# Fitting an antibody Fv to a mixed surface on PilT

This site on the putative bacterial twitching motility protein PilT sets hydrophobic side chains among charges and exposed loop backbone. A binder has to cover the greasy parts while compensating the polar groups for the water they lose.

Target sequence: MKAVLDTNVLVAGLRSTQGVSHQLLLLENLGQRFTPLLSVPLFLEYEAVLKRSETGVPLAHQDVEIFLDMVLRHAEAVRLYYLWRPVLPDPGDDMVLELAIGGNAAAIVTFNTRDFAEGSKRFGIPILTPREFWRILQRTPT

Starting Fv: VH: DVQLQESGPGLVKPSQSLSLTCSVTGYSINRYDVLNWIRQFPGNKLEWMGYILFNGDTLYNPSLKNRVSITRDTSKNQFFLKLNSVTAEDTARYYCTRADPYNEYWGQGTLVTVSA VL: DIVMTQSQKFMSTSVGDRVSITCKASQNVGGHVAWYQQKPGQSPKLLIYSGSTRNTGVPDRFTGSGSGTDFTLTINNMKSEDLADYFCQQGGAQTFTFGAGTKLELK

Predicted structure:
């Protein structure tokens, strides 16, 4: 099952071990139960956001780089440079949507389901919270 | 008010193909549903046959490889099972199911008998 | 191919009892076990997934436990409406595999 993880899912999963976002980032799930999709712009956003001090991720910059190398090793890289017309309120969310379309994702996983609602309607891509995606994974074979 | 209903021939001859339709009413097949075919043999044994996702990706039970295919028609709100080269051992009640993050829905099942 | 074994085909019980139905996997499936209930003339109904998570609308008298190879469905305070066939299912491999079922009967 291919999915695009919005950056806020990585933030939540690294800030707390007590939620489904953390579970999705564990190696028993990441690249095993589902395949995360990546593009160059999304990976650069992950690095920029996770290294930002106000994000509150309790990792040094070197540990963020190690984590992102692990994500990259378990992800499917999608070669798609999107420059489509803006569809969503946040241009960063357009990158997530364009990756999901270009990579034929089964879902976009995000806490910001409202921000993707118009894209979901227009392109028919499911927008799931981490909890909803976790529930689907628990009812599908690996 | 979601309902799934299986339809197709109740009798199929050996070596032919079994073709079933699952019709979904009260809800459009959406892009986050997992759509399965599951069968139940005489004696109540259950077997998962495979699924199809919104993006067209499929996964099949390896014990059925080369015989099973699952397809869909979103304009008709339907998905389909094809099972090739059937034998009497394929006699079962065939269910279609739909899983979303909140619910799992099952059809009533349709009995298919494989007999000469 | 993973075999799911439910060694008890039939279990006799009474209303109000605590009932435990067991299931054994032929290899480690982690916590990836579901439990289904099927009443006569009806389709199977999902009760438990991920070993211990109750599906929506399932009463809390149903509990799932175990991991690895040994799994248990427990019904606390058995009710007459709980008389059914119960199936375990693994999803820890690339397929779903079901047990042969356990039928609950009244004494």
């Amino acid at each position: 099952m291919k999915a695009v993880l919005d950056t806020n899912v990585l933030v939540a999963g690294l800030r707390s071990t007590q939620g489904v976002s953390h579970q999705l980032l564990l190696l028993e799930n990441l690249g095993q139960r589902f395949t995360p999709l990546l593009s160059v712009p999304l990976f650069l956003e992950y690095e920029a956001v996770l290294k930002r001090s106000e994000t509150g991720v309790p990792l040094a910059h070197q540990d963020v780089e190690i984590f992102l190398d692990m994500v990259l090793r378990h992800a499917e890289a999608v070669r798609l440079y999107y420059l489509w017309r803006p569809v969503l309120p946040d241009p960063g969310d357009d990158m997530v949507l364009e990756l999901a379309i270009g990579g034929n994702a089964a879902a976009i996983v995000t806490f910001n389901t409202r921000d993707f609602a118009e894209g979901s309607k227009r392109f028919g891509i499911p927008i799931l919270t981490p909890r909803e995606f976790w529930r689907i994974l628990q009812r599908t074979p690996t | 008010d979601v309902q799934l209903q299986e339809s197709g021939p109740g009798l199929v001859k050996p070596s032919q193909s079994l073709s079933l339709t699952c019709s979904v009413t009260g809800y459009s097949i959406n892009r986050y549903d997992v759509l399965n075919w599951i069968r139940q043999f005489p004696g109540n044994k259950l077997e998962w046959m495979g699924y199809i996702l919104f993006n067209g990706d499929t996964l099949y039970n390896p014990s059925l490889k080369n015989r099973v295919s699952i397809t869909r028609d979103t304009s008709k709100n339907q998905f389909f099972l094809k099972l090739n080269s059937v034998t009497a051992e394929d006699t079962a009640r065939y269910y279609c199911t739909r899983a979303d993050p909140y619910n799992e829905y099952w059809g009533q099942g349709t009995l298919v008998t494989v007999s000469a | 191919d993973i075999v799911m074994t439910q060694s008890q085909k039939f279990m006799s019980t009474s209303v109000g009892d605590r009932v435990s139905i067991t299931c054994k996997a032929s290899q480690n499936v982690g916590g990836h076990v579901a439990w289904y209930q099927q009443k006569p003339g009806q389709s199977p109904k999902l009760l438990i997934y991920s070993g211990s998570t109750r599906n929506t609308g399932v009463p809390d008298r149903f509990t799932g436990s175990g991991s690895g190879t040994d799994f248990t469905l427990t019904i606390n305070n058995m009710k007459s409406e709980d008389l059914a066939d119960y199936f375990c299912q693994q999803g820890g491999a690339q397929t779903f595999t079901f047990g042969a079922g356990t039928k609950l009967e009244l004494k």

Numbering is sequential along each chain. Binder residues are marked heavy or light, and unmarked residues are the target's. Every structure and binding verdict here comes from computation rather than experiment. Each mutant is compared with the reference, the best design so far.

## Heavy A99->L, light G91->S and light F96->L

In the CDR3 loops, heavy A99 grazes I136 and R139, light G91 makes a backbone hydrogen bond with T142, and light F96 lies against R139, T140 and P141.

The swaps are predicted to make the binder stickier, and this mutant becomes the reference. Heavy L99 packs against I136 and R139. Light S91 touches R139 and hydrogen-bonds to R33 and the Q138 backbone, while light L96 keeps only P141. Better filling around R139 may explain the gain, though no swap is isolated.

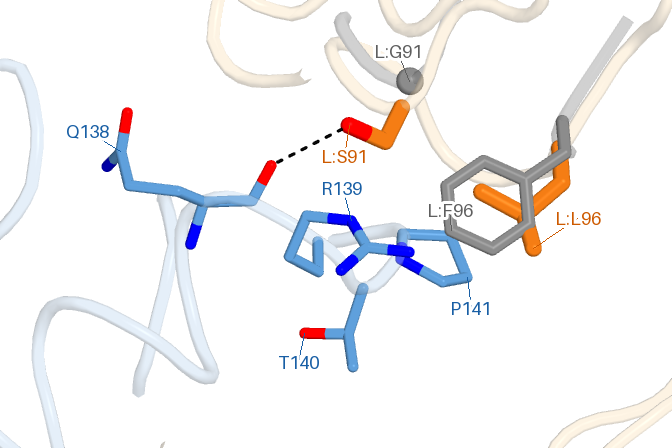
Light G91->S and F96->L beside Q138 to P141, with old side chains gray, new ones orange and target residues blue. Each close-up shows one of several predicted models, with close polar atoms joined by dashes; the text counts only contacts that most of the models share.

## Heavy E104->V, light S91->A and light A93->P

Heavy E104 in CDR3 forms a salt bridge with R139, light S91 links R33, Q138 and R139, and the light A93 backbone holds T142.

The modelled complex appears far less stable than the reference. No reliable pose emerges, so lost polar pairing and proline's missing amide hydrogen are only suspects.

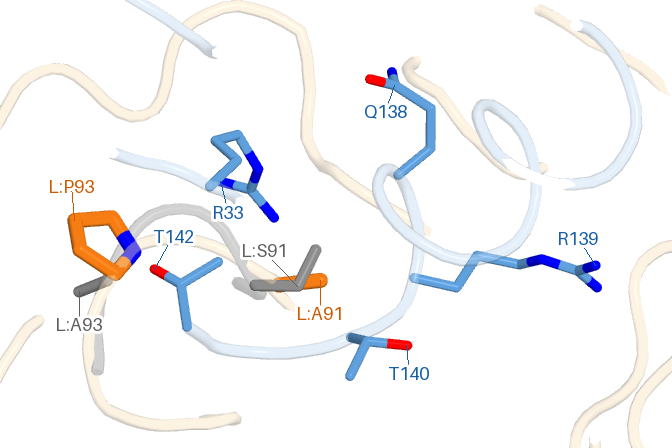
Light S91->A and A93->P with R33, Q138, R139 and T142.

## Heavy Y32->F

Heavy Y32 in CDR1 sits against M1, P126, L128 and I136.

Removing its hydroxyl seems to enhance predicted affinity, and the swap is carried forward. Phenylalanine keeps those contacts and adds A106 and A107. This patch is nonpolar, so burying a hydroxyl there probably carries a desolvation cost.

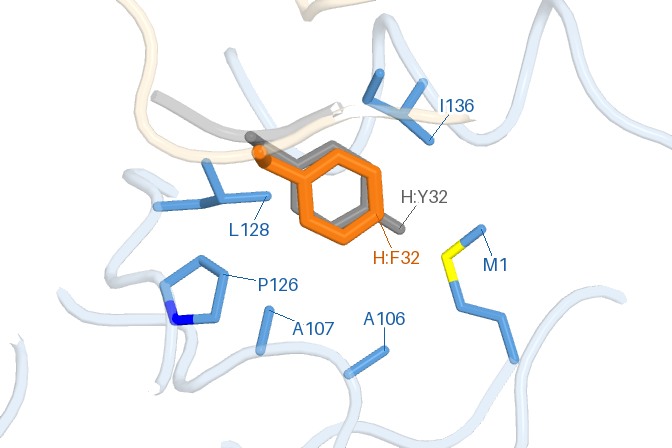
Heavy Y32->F among M1, A106, A107, P126, L128 and I136.

## Heavy D100->P

Heavy D100 in CDR3 only brushes I136.

Proline is predicted to leave the binder far less sticky. The Fv docks differently, with heavy P100 grazing Y82. Its restricted backbone may distort a loop whose other residues grip the target.

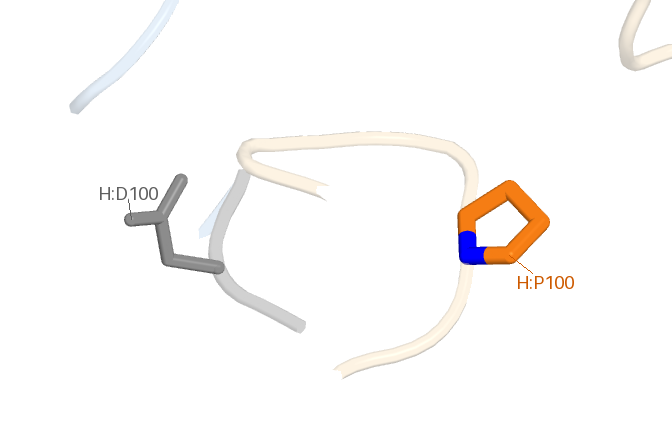
Heavy D100->P, with the old binder laid onto the new pose and no target residue close enough to draw.

## Heavy L53->Y

Heavy L53 in CDR2 rests on M1.

With tyrosine, the computed complex looks much less stable than the reference. The ring still meets M1, so the contacts don't explain the drop.

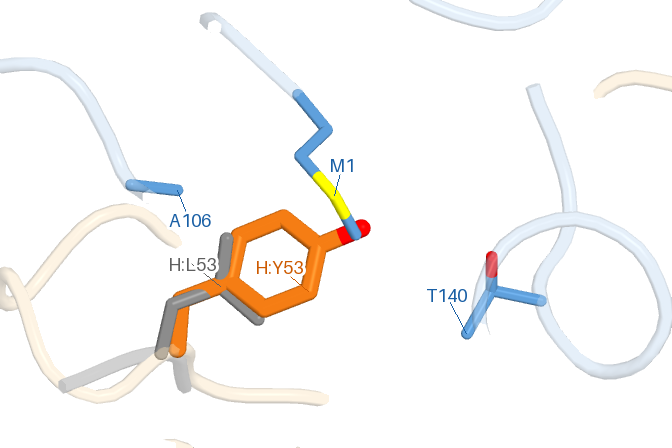
Heavy L53->Y near M1, A106 and T140.

## Heavy F54->M, heavy N55->D and light S91->G

In CDR2, heavy F54 covers G124 and P126, and heavy N55 hydrogen-bonds to the N104 backbone. Light S91 does the same at Q138.

These swaps seem to diminish predicted affinity sharply, leaving no trustworthy pose. Losing an aromatic face and side-chain hydrogen-bond donors could each contribute.

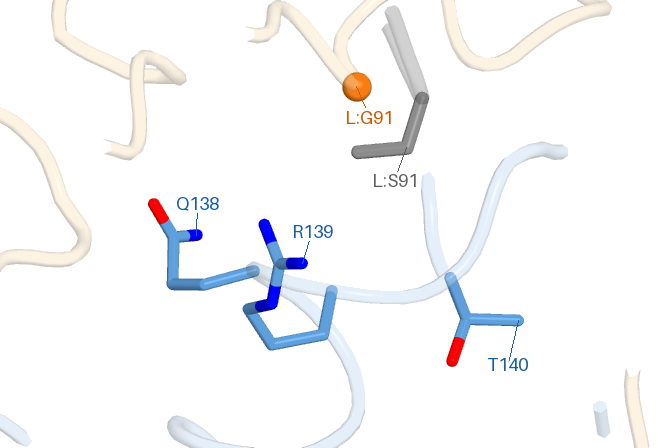
Light S91->G with Q138, R139 and T140.

## Heavy Y51->R

Heavy Y51 in CDR2 lies against P141.

Arginine renders the binder less sticky in the model. It finds no steady partner, and the salt bridge from heavy D57 to K2 disappears too. The target's proline probably suits an aromatic neighbour better than a flexible cation.

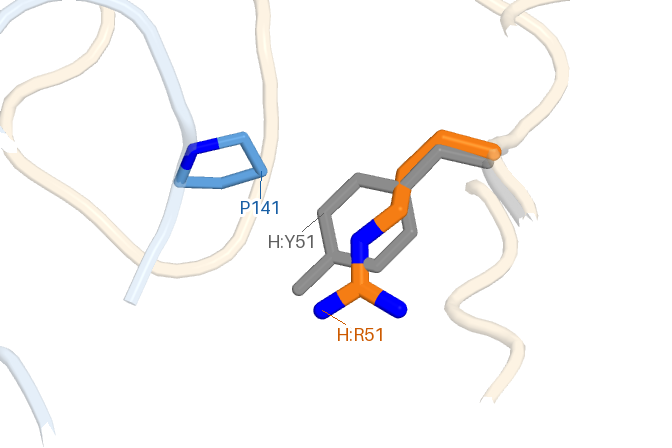
Heavy Y51->R beside P141.

## Heavy F54->P, heavy Y102->L and light S91->K

Heavy F54 contacts G124 and P126, heavy Y102 in CDR3 hydrogen-bonds to E132 and leans on R135, and light S91 adjoins R139.

The complex is predicted to be far less stable than the reference, and its pose is uncertain. Lysine beside R139 may be repulsive, but the lost rings could matter as much.

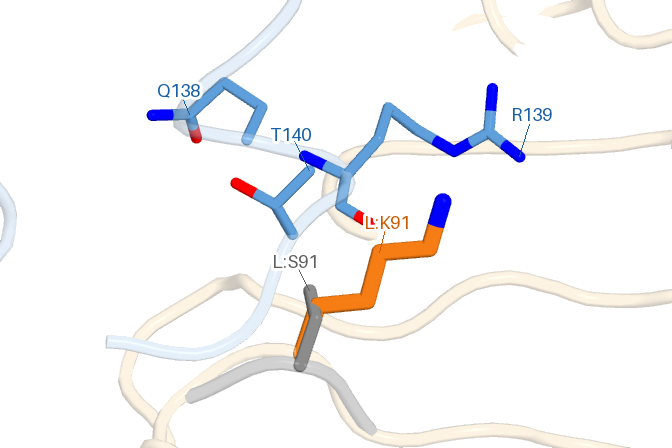
Light S91->K near Q138, R139 and T140, with the mutant laid onto the earlier pose.

## Heavy L99->Y

Heavy L99 packs against I136 and R139.

Tyrosine seems to leave predicted affinity intact, so the reference keeps leucine. The ring retains that packing and adds hydrogen bonds to T140 and the R139 backbone. Losses elsewhere, including heavy V34 against T140, may offset these.

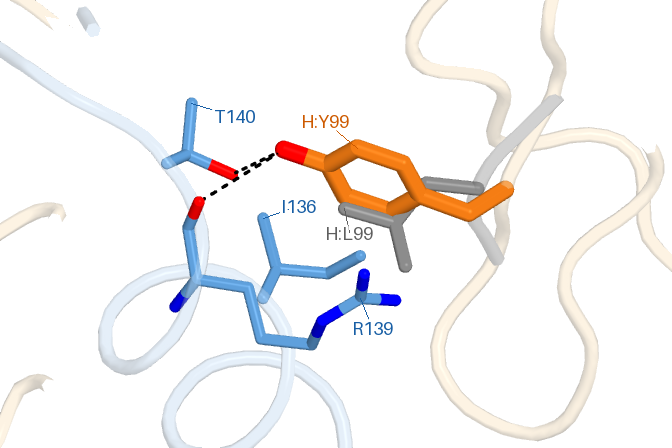
Heavy L99->Y with I136, R139 and T140.

## Heavy L53->I, D100->S and Y102->F

Heavy L53 touches M1, heavy D100 skims I136, and heavy Y102 engages E132 and R135.

This mutant is expected to be much less sticky. Heavy I53 shifts to A106, heavy S100 still skims I136, and heavy F102 loses both R135 and the hydrogen bond to E132. The K2 salt bridge also goes. These polar losses plausibly hurt, though the swaps can't be separated.

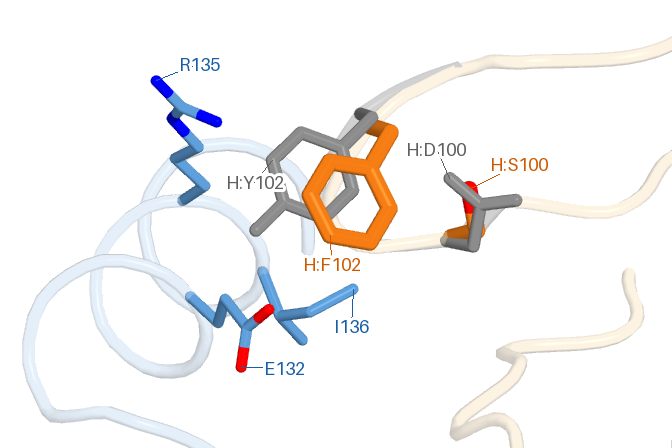
Heavy Y102->F and D100->S near E132, R135 and I136.

## Heavy D57->M, heavy D100->N and light L96->S

Heavy D57 in CDR2 pairs with K2, heavy D100 grazes I136, and light L96 meets P141.

The modelled complex appears less stable than the reference. Heavy M57 touches K2 without balancing its charge, heavy N100 stays peripheral, and light S96 keeps P141. The missing salt bridge is one likely cause, and heavy L99 also slips off I136.

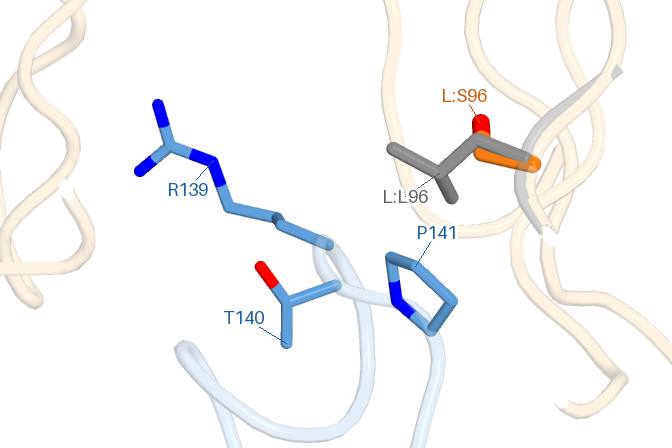
Light L96->S beside R139, T140 and P141.

## Heavy L53->Y, D100->F and E104->D

Heavy L53 sits on M1, heavy D100 brushes I136, and heavy E104 pairs with R139.

Predicted affinity falls steeply, with no dependable pose to inspect. Heavy L53->Y was very costly alone and may suffice to explain this.

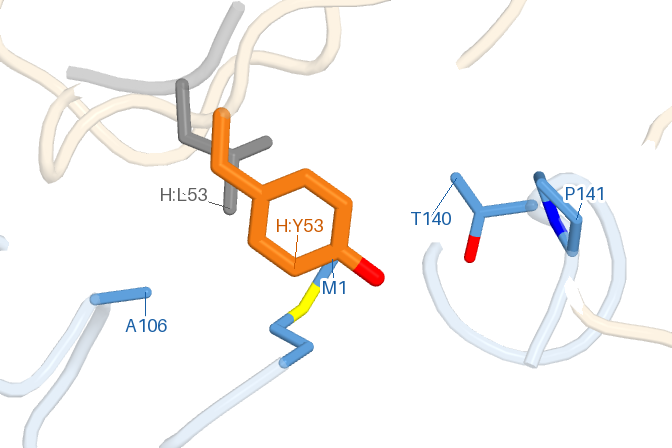
Heavy L53->Y near M1, A106, T140 and P141, with the mutant laid onto the earlier pose.

## Light H32->E

Light H32 in CDR1 touches R33 and hydrogen-bonds to Q138.

Glutamate leaves the modelled binder about as sticky as before and is not kept. It forms a salt bridge with R33 but merely packs against Q138, apparently an even trade.

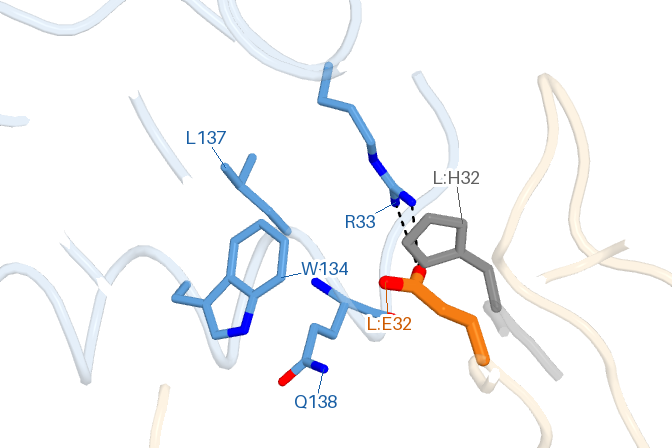
Light H32->E among R33, W134, L137 and Q138.

## Light L96->T

Light L96 rests against P141.

With threonine, the computed complex appears about as stable as the reference, which stands. The P141 contact survives, suggesting that a smaller side chain is enough here.

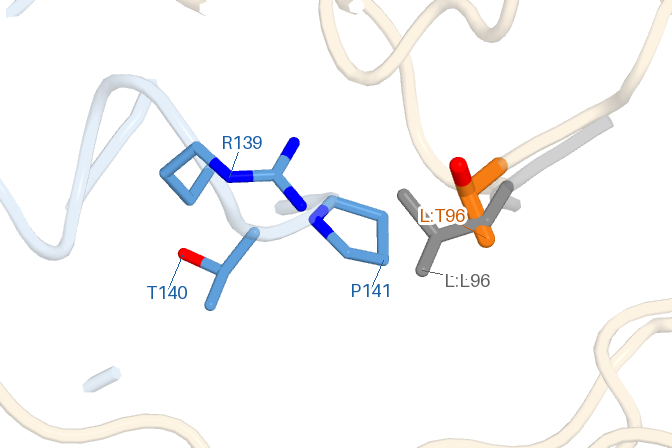
Light L96->T with R139, T140 and P141.

## Heavy L59->K, heavy E104->D and light H32->Y

Heavy L59 in CDR2 touches P141, heavy E104 pairs with R139, and light H32 contacts R33 and Q138.

The swaps seem to enhance predicted affinity, giving a new reference. Heavy K59 keeps P141 and hydrogen-bonds to the T142 backbone, while heavy D104 preserves the salt bridge. Light Y32 spreads over R33, W134 and Q138, and light S50 gains a hydrogen bond to Q138. Broader packing and the new bonds may share the credit.

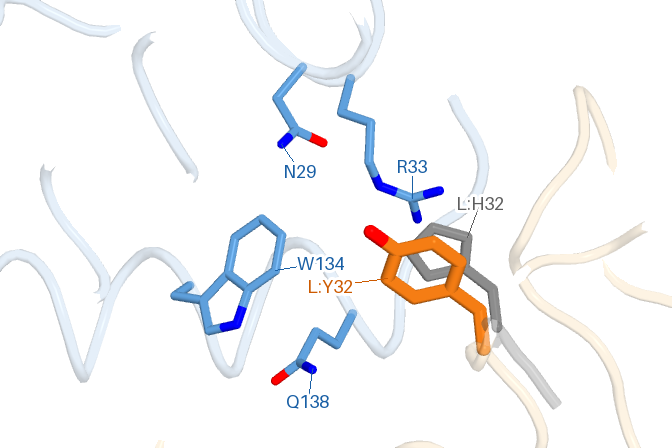
Light H32->Y among N29, R33, W134 and Q138.

## Heavy D100->E

Heavy D100 still only skims I136.

Glutamate is predicted to make the binder no more or less sticky, so aspartate stays. The longer acid hardly reaches I136 either, which probably explains the tolerance. Light Y49 gains a hydrogen bond to R135 as heavy Y102 loses its bond to E132.

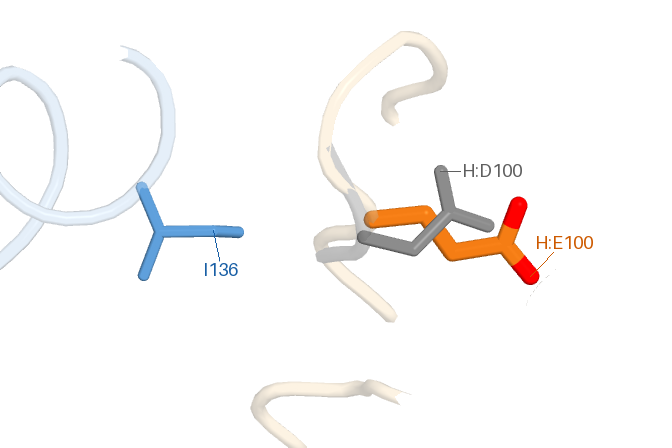
Heavy D100->E beside I136.

## Heavy F32->Y, heavy Y102->D and light Y32->F

Heavy F32 fills the patch around P126, heavy Y102 engages E132 and R135, and light Y32 covers R33, W134 and Q138.

The predicted complex appears less stable than the reference. Both exchanged rings keep their partners, while heavy D102 forms a salt bridge with R135 but sits close to E132. Repulsion between the acids and the restored hydroxyl on heavy Y32 may both contribute.

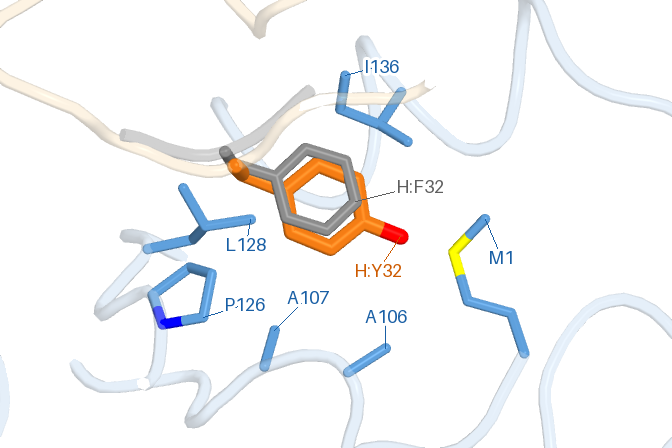
Heavy F32->Y among M1, A106, A107, P126, L128 and I136.

## What this target wants

The best design carries heavy Y32->F, L59->K, A99->L and E104->D with light H32->Y, G91->S and F96->L. It is predicted to bind far better than the start, with a confidently modelled interface.

Final Fv: VH: DVQLQESGPGLVKPSQSLSLTCSVTGYSINRFDVLNWIRQFPGNKLEWMGYILFNGDTKYNPSLKNRVSITRDTSKNQFFLKLNSVTAEDTARYYCTRLDPYNDYWGQGTLVTVSA VL: DIVMTQSQKFMSTSVGDRVSITCKASQNVGGYVAWYQQKPGQSPKLLIYSGSTRNTGVPDRFTGSGSGTDFTLTINNMKSEDLADYFCQQSGAQTLTFGAGTKLELK

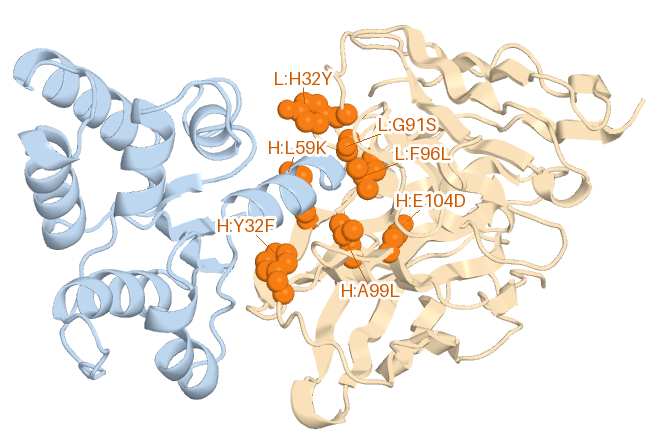
The final complex, target pale blue and binder pale orange, with side chains that differ from the start as orange spheres.

The predictions favor phenylalanine at heavy 32 on the nonpolar patch around P126, L128 and I136, the only gain traced to a single swap. Around R139 they favor a substantial side chain at heavy 99, an acid at heavy 104 and serine at light 91. Near P141 they favor tyrosine at heavy 51 and accept leucine or threonine at light 96.

Combined swaps give more tentative support to heavy D57 opposite K2, heavy F54 and N55 by P126 and N104, heavy K59 reaching T142, heavy Y102 across E132 and R135, and light Y32 against W134.

The predictions argue against arginine at heavy 51, tyrosine at heavy 53 and probably an acid beside E132. They also disfavor proline at heavy 100, where the side chain hardly meets the target but the loop's shape seems to matter.